Nanobody mutations against a Flavobacteriaceae DUF6973 protein

The target is a DUF6973 domain-containing protein from Flavobacteriaceae. The site is a mostly helical surface that includes its N-terminus, and the binder is a 116-residue nanobody. The structures are modeled rather than measured, so every effect on binding drawn from them is a prediction.

Target sequence: MVIPTIIATKNCIRISDHYFPNLHHLNNSSNAFRHALWNILLTKEAYQWNKDFNEALQWAKTITDWHEEFSPNKPLERAMDLHNNAYGRTFVHKMFKRNNIIETDSEKLAKELLPFLTTSKKVSNLNELRTLKNQLVHLI

Starting nanobody: QLQLVESGGGLVQAGGSMRLSCAASGSVSLHFGGWHRQAPGKQRELVAAILISVADYDDSVKGRFTISRDNTKNTVYLQMNSLKVEDTAVYYCARAEIWNVGNLYWGQGTQVTVSS

A model of the two together, with the target as the first chain:
């Protein structure tokens, strides 16, 4: 699973830099895009490696939870990242159920995600974040 | 500047064991760890890679080598058991930050010699 993780992460960086150069490292909607995309691509690459979609979803969760554990983030920033990570996993799960577009290349998957940035919600505290479902979130 | 310090190499008889270490200096989080080797006249090849607690191995070393990590020491280990003469090579540690995985940090290389 290490090799698929490297491939997914390289593609996530490349695509995020393409659409949002110098912006996706801030706590904005482009960062929300990057976190969701990372989970989509981790799931895609892990599935292609071992042909088990549920294990692929769990791997994406394991990697991204682990990354948040070691990141020096404030509680709201961490909660935002975890929320957007989960959004990405829900997104790719829905795509898989609707006739397996996980075979689609990484650029096409990113294009499917892009429109949902416009519905990303700005939040300022954990209580606001707790009320939100099925949408990306950002702080600035 | 980040430096990788490898240790643990040397001469060992076939069937023996050896442990390589790769410690990173500095405060940078190095999420990816790996070991490559280069035998005389051959290309450098990936032997083992680790991310978190999950490892991938080349088929030639599966069941004999174990890669592991100690995050508190920022160190990656390669435990090599049941060594064969064909394991003789220079072993290179490779490390990376996950969000910069295309830019590997390399160790200096450690000679491992397995005698029959």
């Amino acid at each position: 699973m290490v090799i698929p993780t490297i491939i997914a992460t390289k593609n996530c960086i490349r695509i995020s830099d393409h659409y949002f150069p110098n912006l996706h490292h801030l706590n904005n909607s482009s960062n929300a895009f990057r976190h969701a995309l990372w989970n989509i691509l981790l799931t895609k690459e892990a599935y292609q490696w071992n042909k088990d979609f549920n294990e692929a979803l769990q791997w994406a969760k394991t990697i991204t939870d682990w990354h948040e554990e070691f990141s020096p983030n404030k509680p709201l920033e961490r909660a935002m990242d975890l929320h957007n990570n989960a959004y990405g996993r829900t997104f790719v799960h829905k795509m898989f159920k609707r006739n397996n577009i996980i075979e689609t290349d990484s650029e096409k998957l990113a294009k499917e995600l892009l429109p949902f940035l416009t519905t990303s919600k700005k939040v300022s505290n954990l209580n606001e974040l707790r009320t939100l479902k099925n949408q990306l979130v950002h702080l600035i | 500047q980040l430096q990788l310090v490898e240790s643990g190499g040397g001469l060992v008889q076939a069937g023996g064991s050896m442990r390589l270490s790769c410690a990173a200096s500095g405060s940078v989080s190095l999420h990816f760890g790996g070991w490559h080797r280069q035998a005389p006249g051959k290309q450098r090849e990936l032997v083992a890679a680790i991310l978190i607690s999950v490892a991938d191995y080349d088929d030639s070393v599966k069941g004999r080598f174990t890669i592991s990590r100690d995050n508190t020491k920022n160190t990656v280990y390669l435990q090599m058991n049941s060594l064969k003469v064909e394991d003789t090579a220079v072993y290179y540690c490779a490390r990376a930050e996950i969000w910069n995985v295309g830019n590997l940090y390399w160790g200096q290389g450690t000679q491992v010699t397995v005698s029959s």

Numbering is sequential along each chain, with no antibody scheme. In the starting design, which is the first lead, CDR1 residues His31 and Phe32 and CDR2 residues Leu51, Ile52 and Val54 cover a hydrophobic patch including target Val2, Ile6, Trp59, Ile63 and Trp66. Binder Asp56 hydrogen-bonds to the backbone of target Met1, Val2 and Ile3. From CDR3, Ile98, Trp99 and Val101 reach a region around target Lys10, Ile13, Trp38 and His67.

The first mutant is N100W, in CDR3, and its predicted effect is strongly negative. Binder Asn100 only grazes target Ile13, and with tryptophan the nanobody cannot be placed reliably. The indole may be too bulky here, or the loop may need asparagine for its shape. The starting design stays.

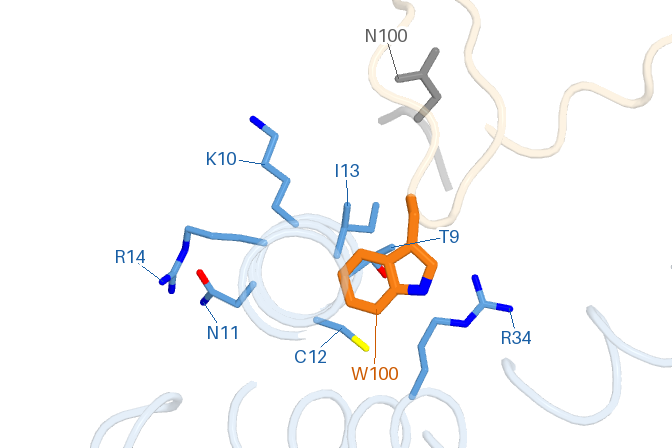
N100W laid onto the earlier pose, with the old side chain gray, the new one orange and target residues, including Lys10, Ile13 and Arg14, blue. In every panel, a dashed line is a polar contact in that particular model; the text counts only contacts that most of the models share.

A49L/I52R/G102Q is expected to enhance affinity. In CDR2, Leu49 rests against target Val2 and Ile3, where alanine hardly reached Val2. Binder Arg52 keeps isoleucine's contact with target Trp66 and trades Ile63 for Thr62. In CDR3, Gln102 brushes target Ile13, whereas glycine brushed Lys10. Fuller hydrophobic cover of the N-terminus and an arginine against an aromatic ring are both plausible benefits, but their shares cannot be separated. This mutant becomes the current lead.

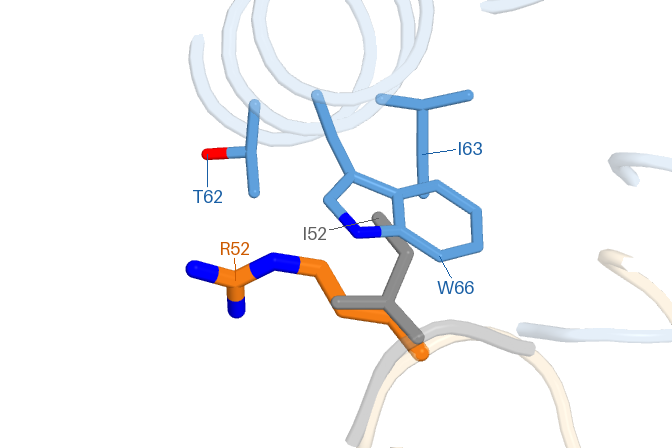
I52R beside target Thr62, Ile63 and Trp66.

H31Y/L49A/A55T leaves predicted affinity about level. Binder Tyr31 loses histidine's contact with target Trp66, Ala49 keeps target Val2 but loses Ile3, and Thr55 skims Val2 as alanine did. Binder Leu51 and Arg52 also leave target Thr5 and Thr62, respectively. Meanwhile binder Leu30 settles against target Trp66, His67 and Phe70, which may offset these losses. None of the mutations is kept.

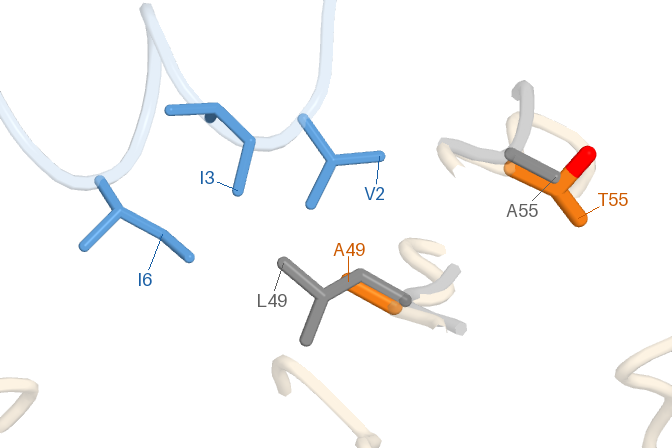
L49A and A55T with target Val2, Ile3 and Ile6.

A55T alone is expected to reduce affinity sharply. Binder Ala55 has only marginal contact with target Val2, and the mutant yields no trustworthy binding pose. A branched side chain might disturb CDR2 next to Asp56, but any such strain must depend on context, since threonine was tolerated alongside H31Y/L49A. Ala55 stays.

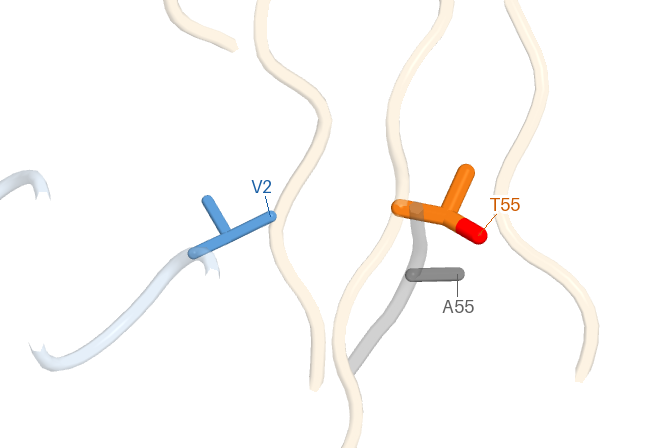
A55T next to target Val2.

For L104P, in CDR3, the predicted effect is positive. Neither side chain makes lasting contact with the target, although binder Ser29 gains a contact with target Phe70. Proline restricts the backbone, so it may favor a loop shape suited to the site. Pro104 joins the current lead.

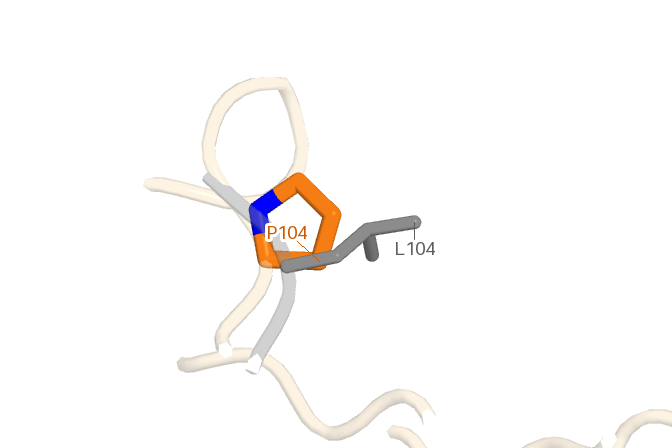
L104P, with no target residue near enough to draw.

S29R/L49F/Q102L has a strongly negative predicted effect. Binder Arg29 preserves serine's packing and backbone hydrogen bond with target Phe70. Binder Phe49 touches target Val2, Ile3 and Ile6, where leucine in the current lead's model touches only Val2, and position 102 shifts from target Ile13 to Lys10. However, binder His31, Phe32 and Val101 lose target His67, Thr5 and Lys10, respectively. The new side chains may gain contacts by displacing others, though no single mutation can be blamed. All are dropped.

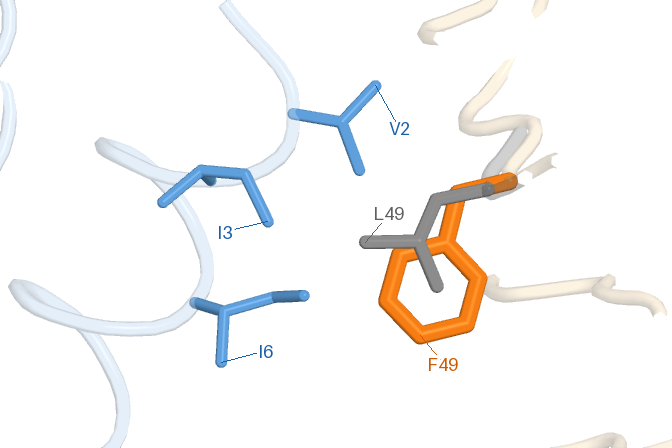
L49F with target Val2, Ile3 and Ile6.

W99M, in CDR3, is expected to enhance affinity. Binder Trp99 lies against target Thr9, Cys12, Ile13, Arg34 and Trp38 and hydrogen-bonds to His67. Methionine gives up that bond and the Cys12 and Arg34 contacts, nestling among Thr9, Ile13, Trp38 and His67. Binder Ile98 gains target Trp66, while binder Ser29, His31 and Leu51 lose target Phe70, His67 and Ile63, respectively. A flexible nonpolar chain may fit this pocket more comfortably than a rigid ring, even while touching less of it. Met99 enters the current lead.

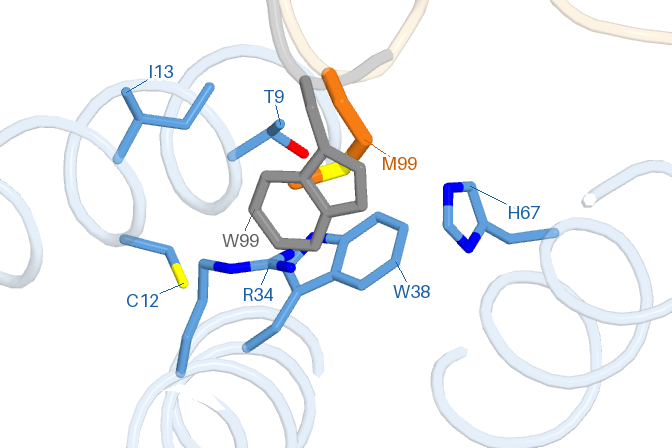
W99M among target Thr9, Cys12, Ile13, Arg34, Trp38 and His67.

With I50F, in CDR2, the predicted effect is negative. Both residues scarcely reach target Val2, and binder Ile98 even gains target Phe70, so the contacts do not explain the decline. Ile50 is retained.

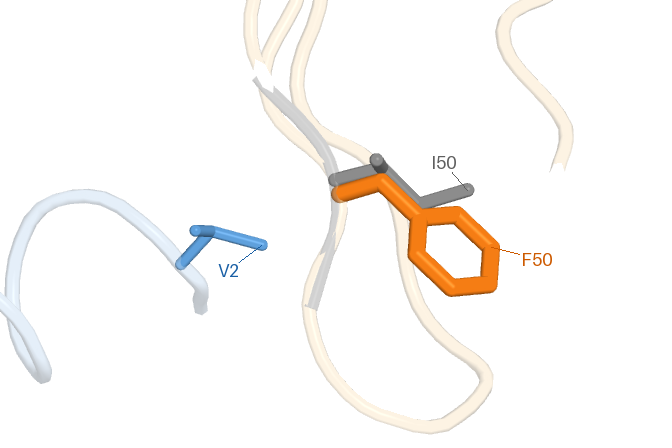
I50F near target Val2.

M99P is expected to reduce affinity greatly. Binder Met99 fills the space between target Thr9, Ile13, Trp38 and His67, whereas the proline mutant has no dependable pose. Proline probably lacks the reach for this pocket and may also distort CDR3. The current lead is unchanged.

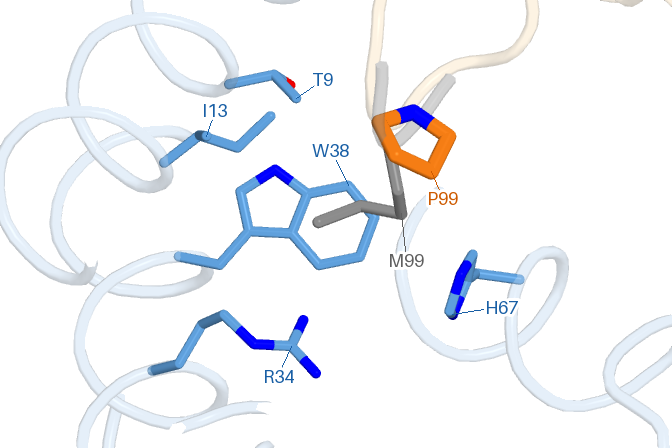
M99P laid onto the earlier pose, with target Thr9, Ile13, Arg34, Trp38 and His67.

The predicted effect of M99F is strongly negative. Phenylalanine retains methionine's partners and adds target Arg34. Binder Ser29, His31 and Leu51 recover their earlier contacts, but binder Ile98 loses target Trp66 and binder Val101 loses target Thr9. A rigid ring may pull its CDR3 neighbors out of position. Size alone is an unlikely cause, because the larger tryptophan served in earlier leads. Methionine stays.

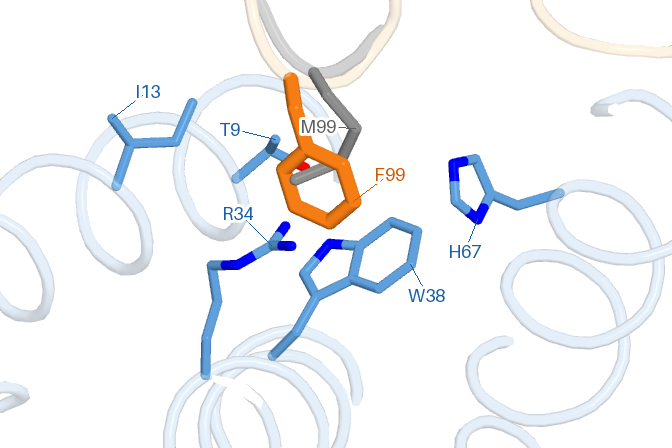
M99F among target Thr9, Ile13, Arg34, Trp38 and His67.

Q102S is predicted to be roughly neutral. Binder Gln102 leans on target Ile13, while serine merely grazes target Lys10, which suggests that the glutamine contact contributes little. The current lead keeps Gln102.

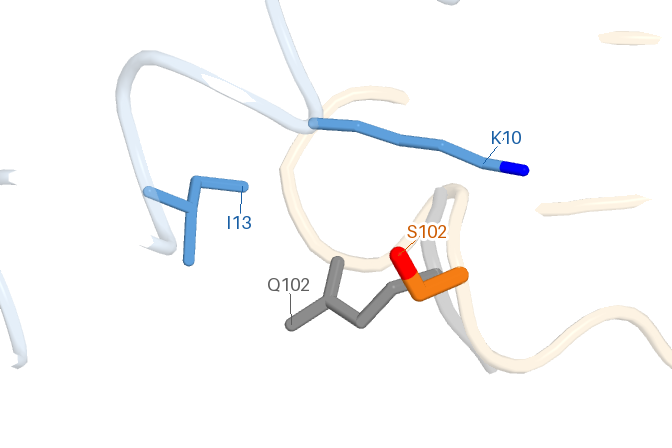
Q102S with target Lys10 and Ile13.

R52G/E97K/M99W is expected to reduce affinity. Binder Gly52 nearly loses target Trp66, and position 97 has no stable target contact with either charge. Binder Trp99 regains target Cys12 and Arg34 but loses His67. Binder Ser29 picks up target Phe70, and binder His31 meets target His67 and hydrogen-bonds to Ser71, yet binder Ile98 leaves Trp66. Thinner cover of target Trp66 may outweigh the gains, and the mutant is set aside.

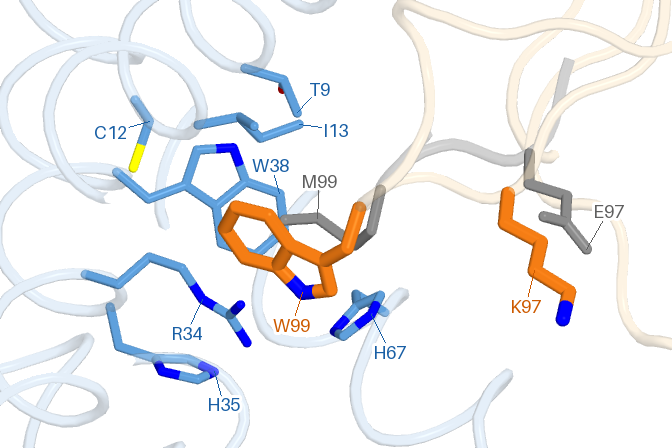
M99W and E97K, with target residues including Ile13, Arg34, Trp38 and His67.

For R52D/D56M/M99W, the predicted effect is large and negative. No credible pose emerges, so only the old contacts offer clues. Methionine cannot reproduce binder Asp56's side-chain hydrogen bonds to the target's N-terminal backbone, Asp52 reverses the charge beside target Trp66, and Trp99 undoes an earlier gain. Any of these could contribute, and none is carried forward.

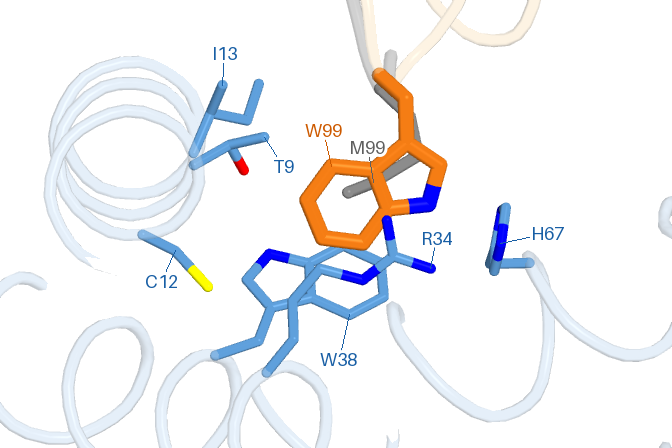
M99W with target Thr9, Cys12, Ile13, Arg34, Trp38 and His67.

H31F/R52L/M99R is expected to reduce affinity severely. Binder Phe31 still meets target Trp66 and Phe70, binder Leu52 still meets Trp66, and binder Leu51 regains target Ile63. Binder Arg99 hydrogen-bonds to target His67 but loses methionine's nonpolar contacts and puts a positive charge near target Arg34. Repulsion is a plausible cause, though the other mutations may share the cost. The current lead stands.

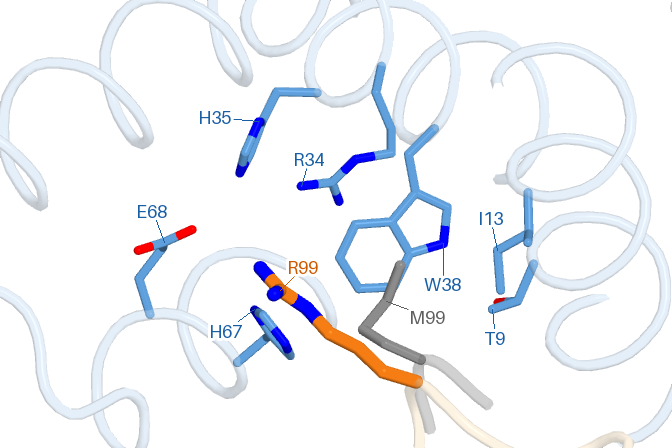
M99R with target residues including Arg34, Trp38, His67 and Glu68.

E97L, in CDR3, makes essentially no difference to predicted affinity. Neither glutamate nor leucine engages the target consistently, so the charge here seems unimportant. Glu97 remains.

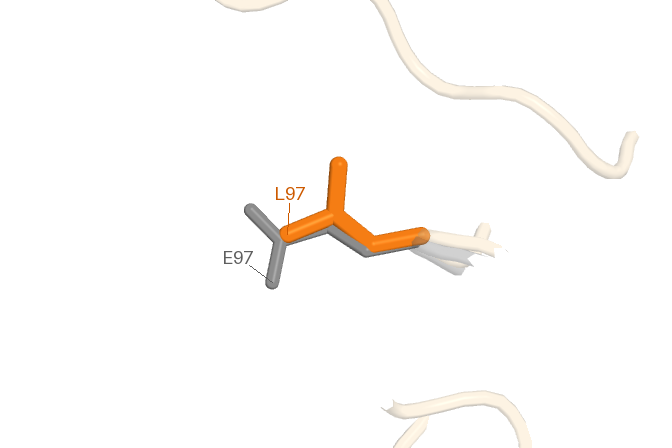
E97L, with no target residue within drawing range.

R52V has a strongly negative predicted effect. Valine still touches target Trp66, as arginine does, but binder His31 loses target Phe70. Arginine's length or charge may help seat this side of the nanobody, although the contacts hardly account for so large a drop. Arg52 is kept.

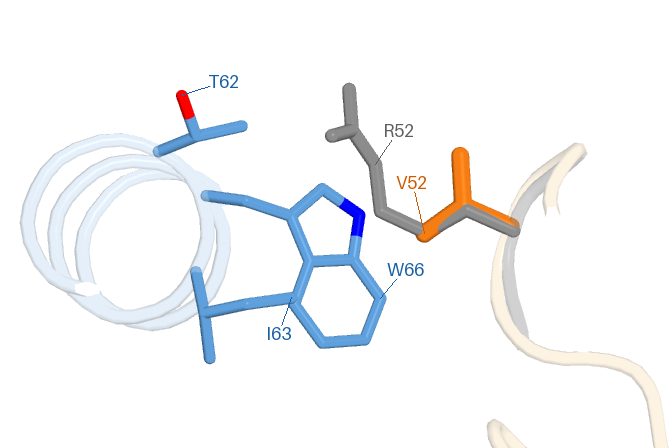
R52V beside target Thr62, Ile63 and Trp66.

The best design overall is A49L/I52R/W99M/G102Q/L104P. Its interface is modeled with confidence, and the mutations together are expected to enhance affinity greatly over the start.

Final nanobody: QLQLVESGGGLVQAGGSMRLSCAASGSVSLHFGGWHRQAPGKQRELVALILRSVADYDDSVKGRFTISRDNTKNTVYLQMNSLKVEDTAVYYCARAEIMNVQNPYWGQGTQVTVSS

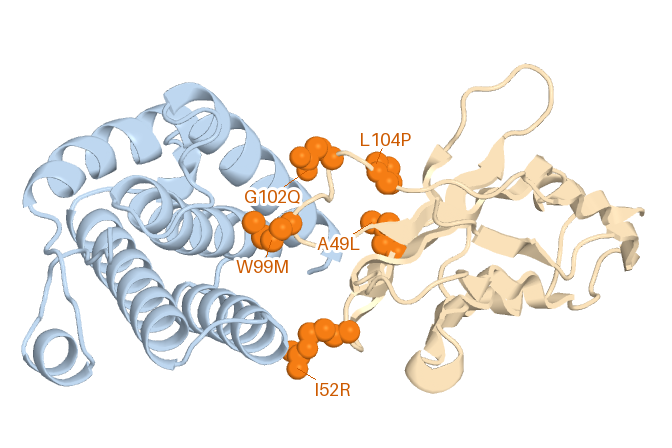
The final complex, with the target pale blue, the binder pale orange and the side chains that differ from the start as orange spheres.

The predictions favor a binder that covers the target's N-terminal helix with nonpolar side chains, here Phe32, Leu49, Leu51, Val54 and Val101, while binder Asp56 hydrogen-bonds to the backbone at its start. They also favor surrounding target Trp66 with binder His31, Leu51, Arg52 and Ile98, with arginine clearly preferred to valine at 52. The pocket formed by target Thr9, Ile13, Trp38 and His67 does best with flexible, nonpolar methionine at binder position 99. Binder Pro104 helps without direct contact, and positions 97 and 102 tolerate some change.

The predictions disfavor aromatic rings or proline in place of binder Met99, and probably a positive charge there, near target Arg34. They also disfavor Phe50, Trp100 and, on its own, Thr55 in the binder, so a position with little target contact is not necessarily free to change.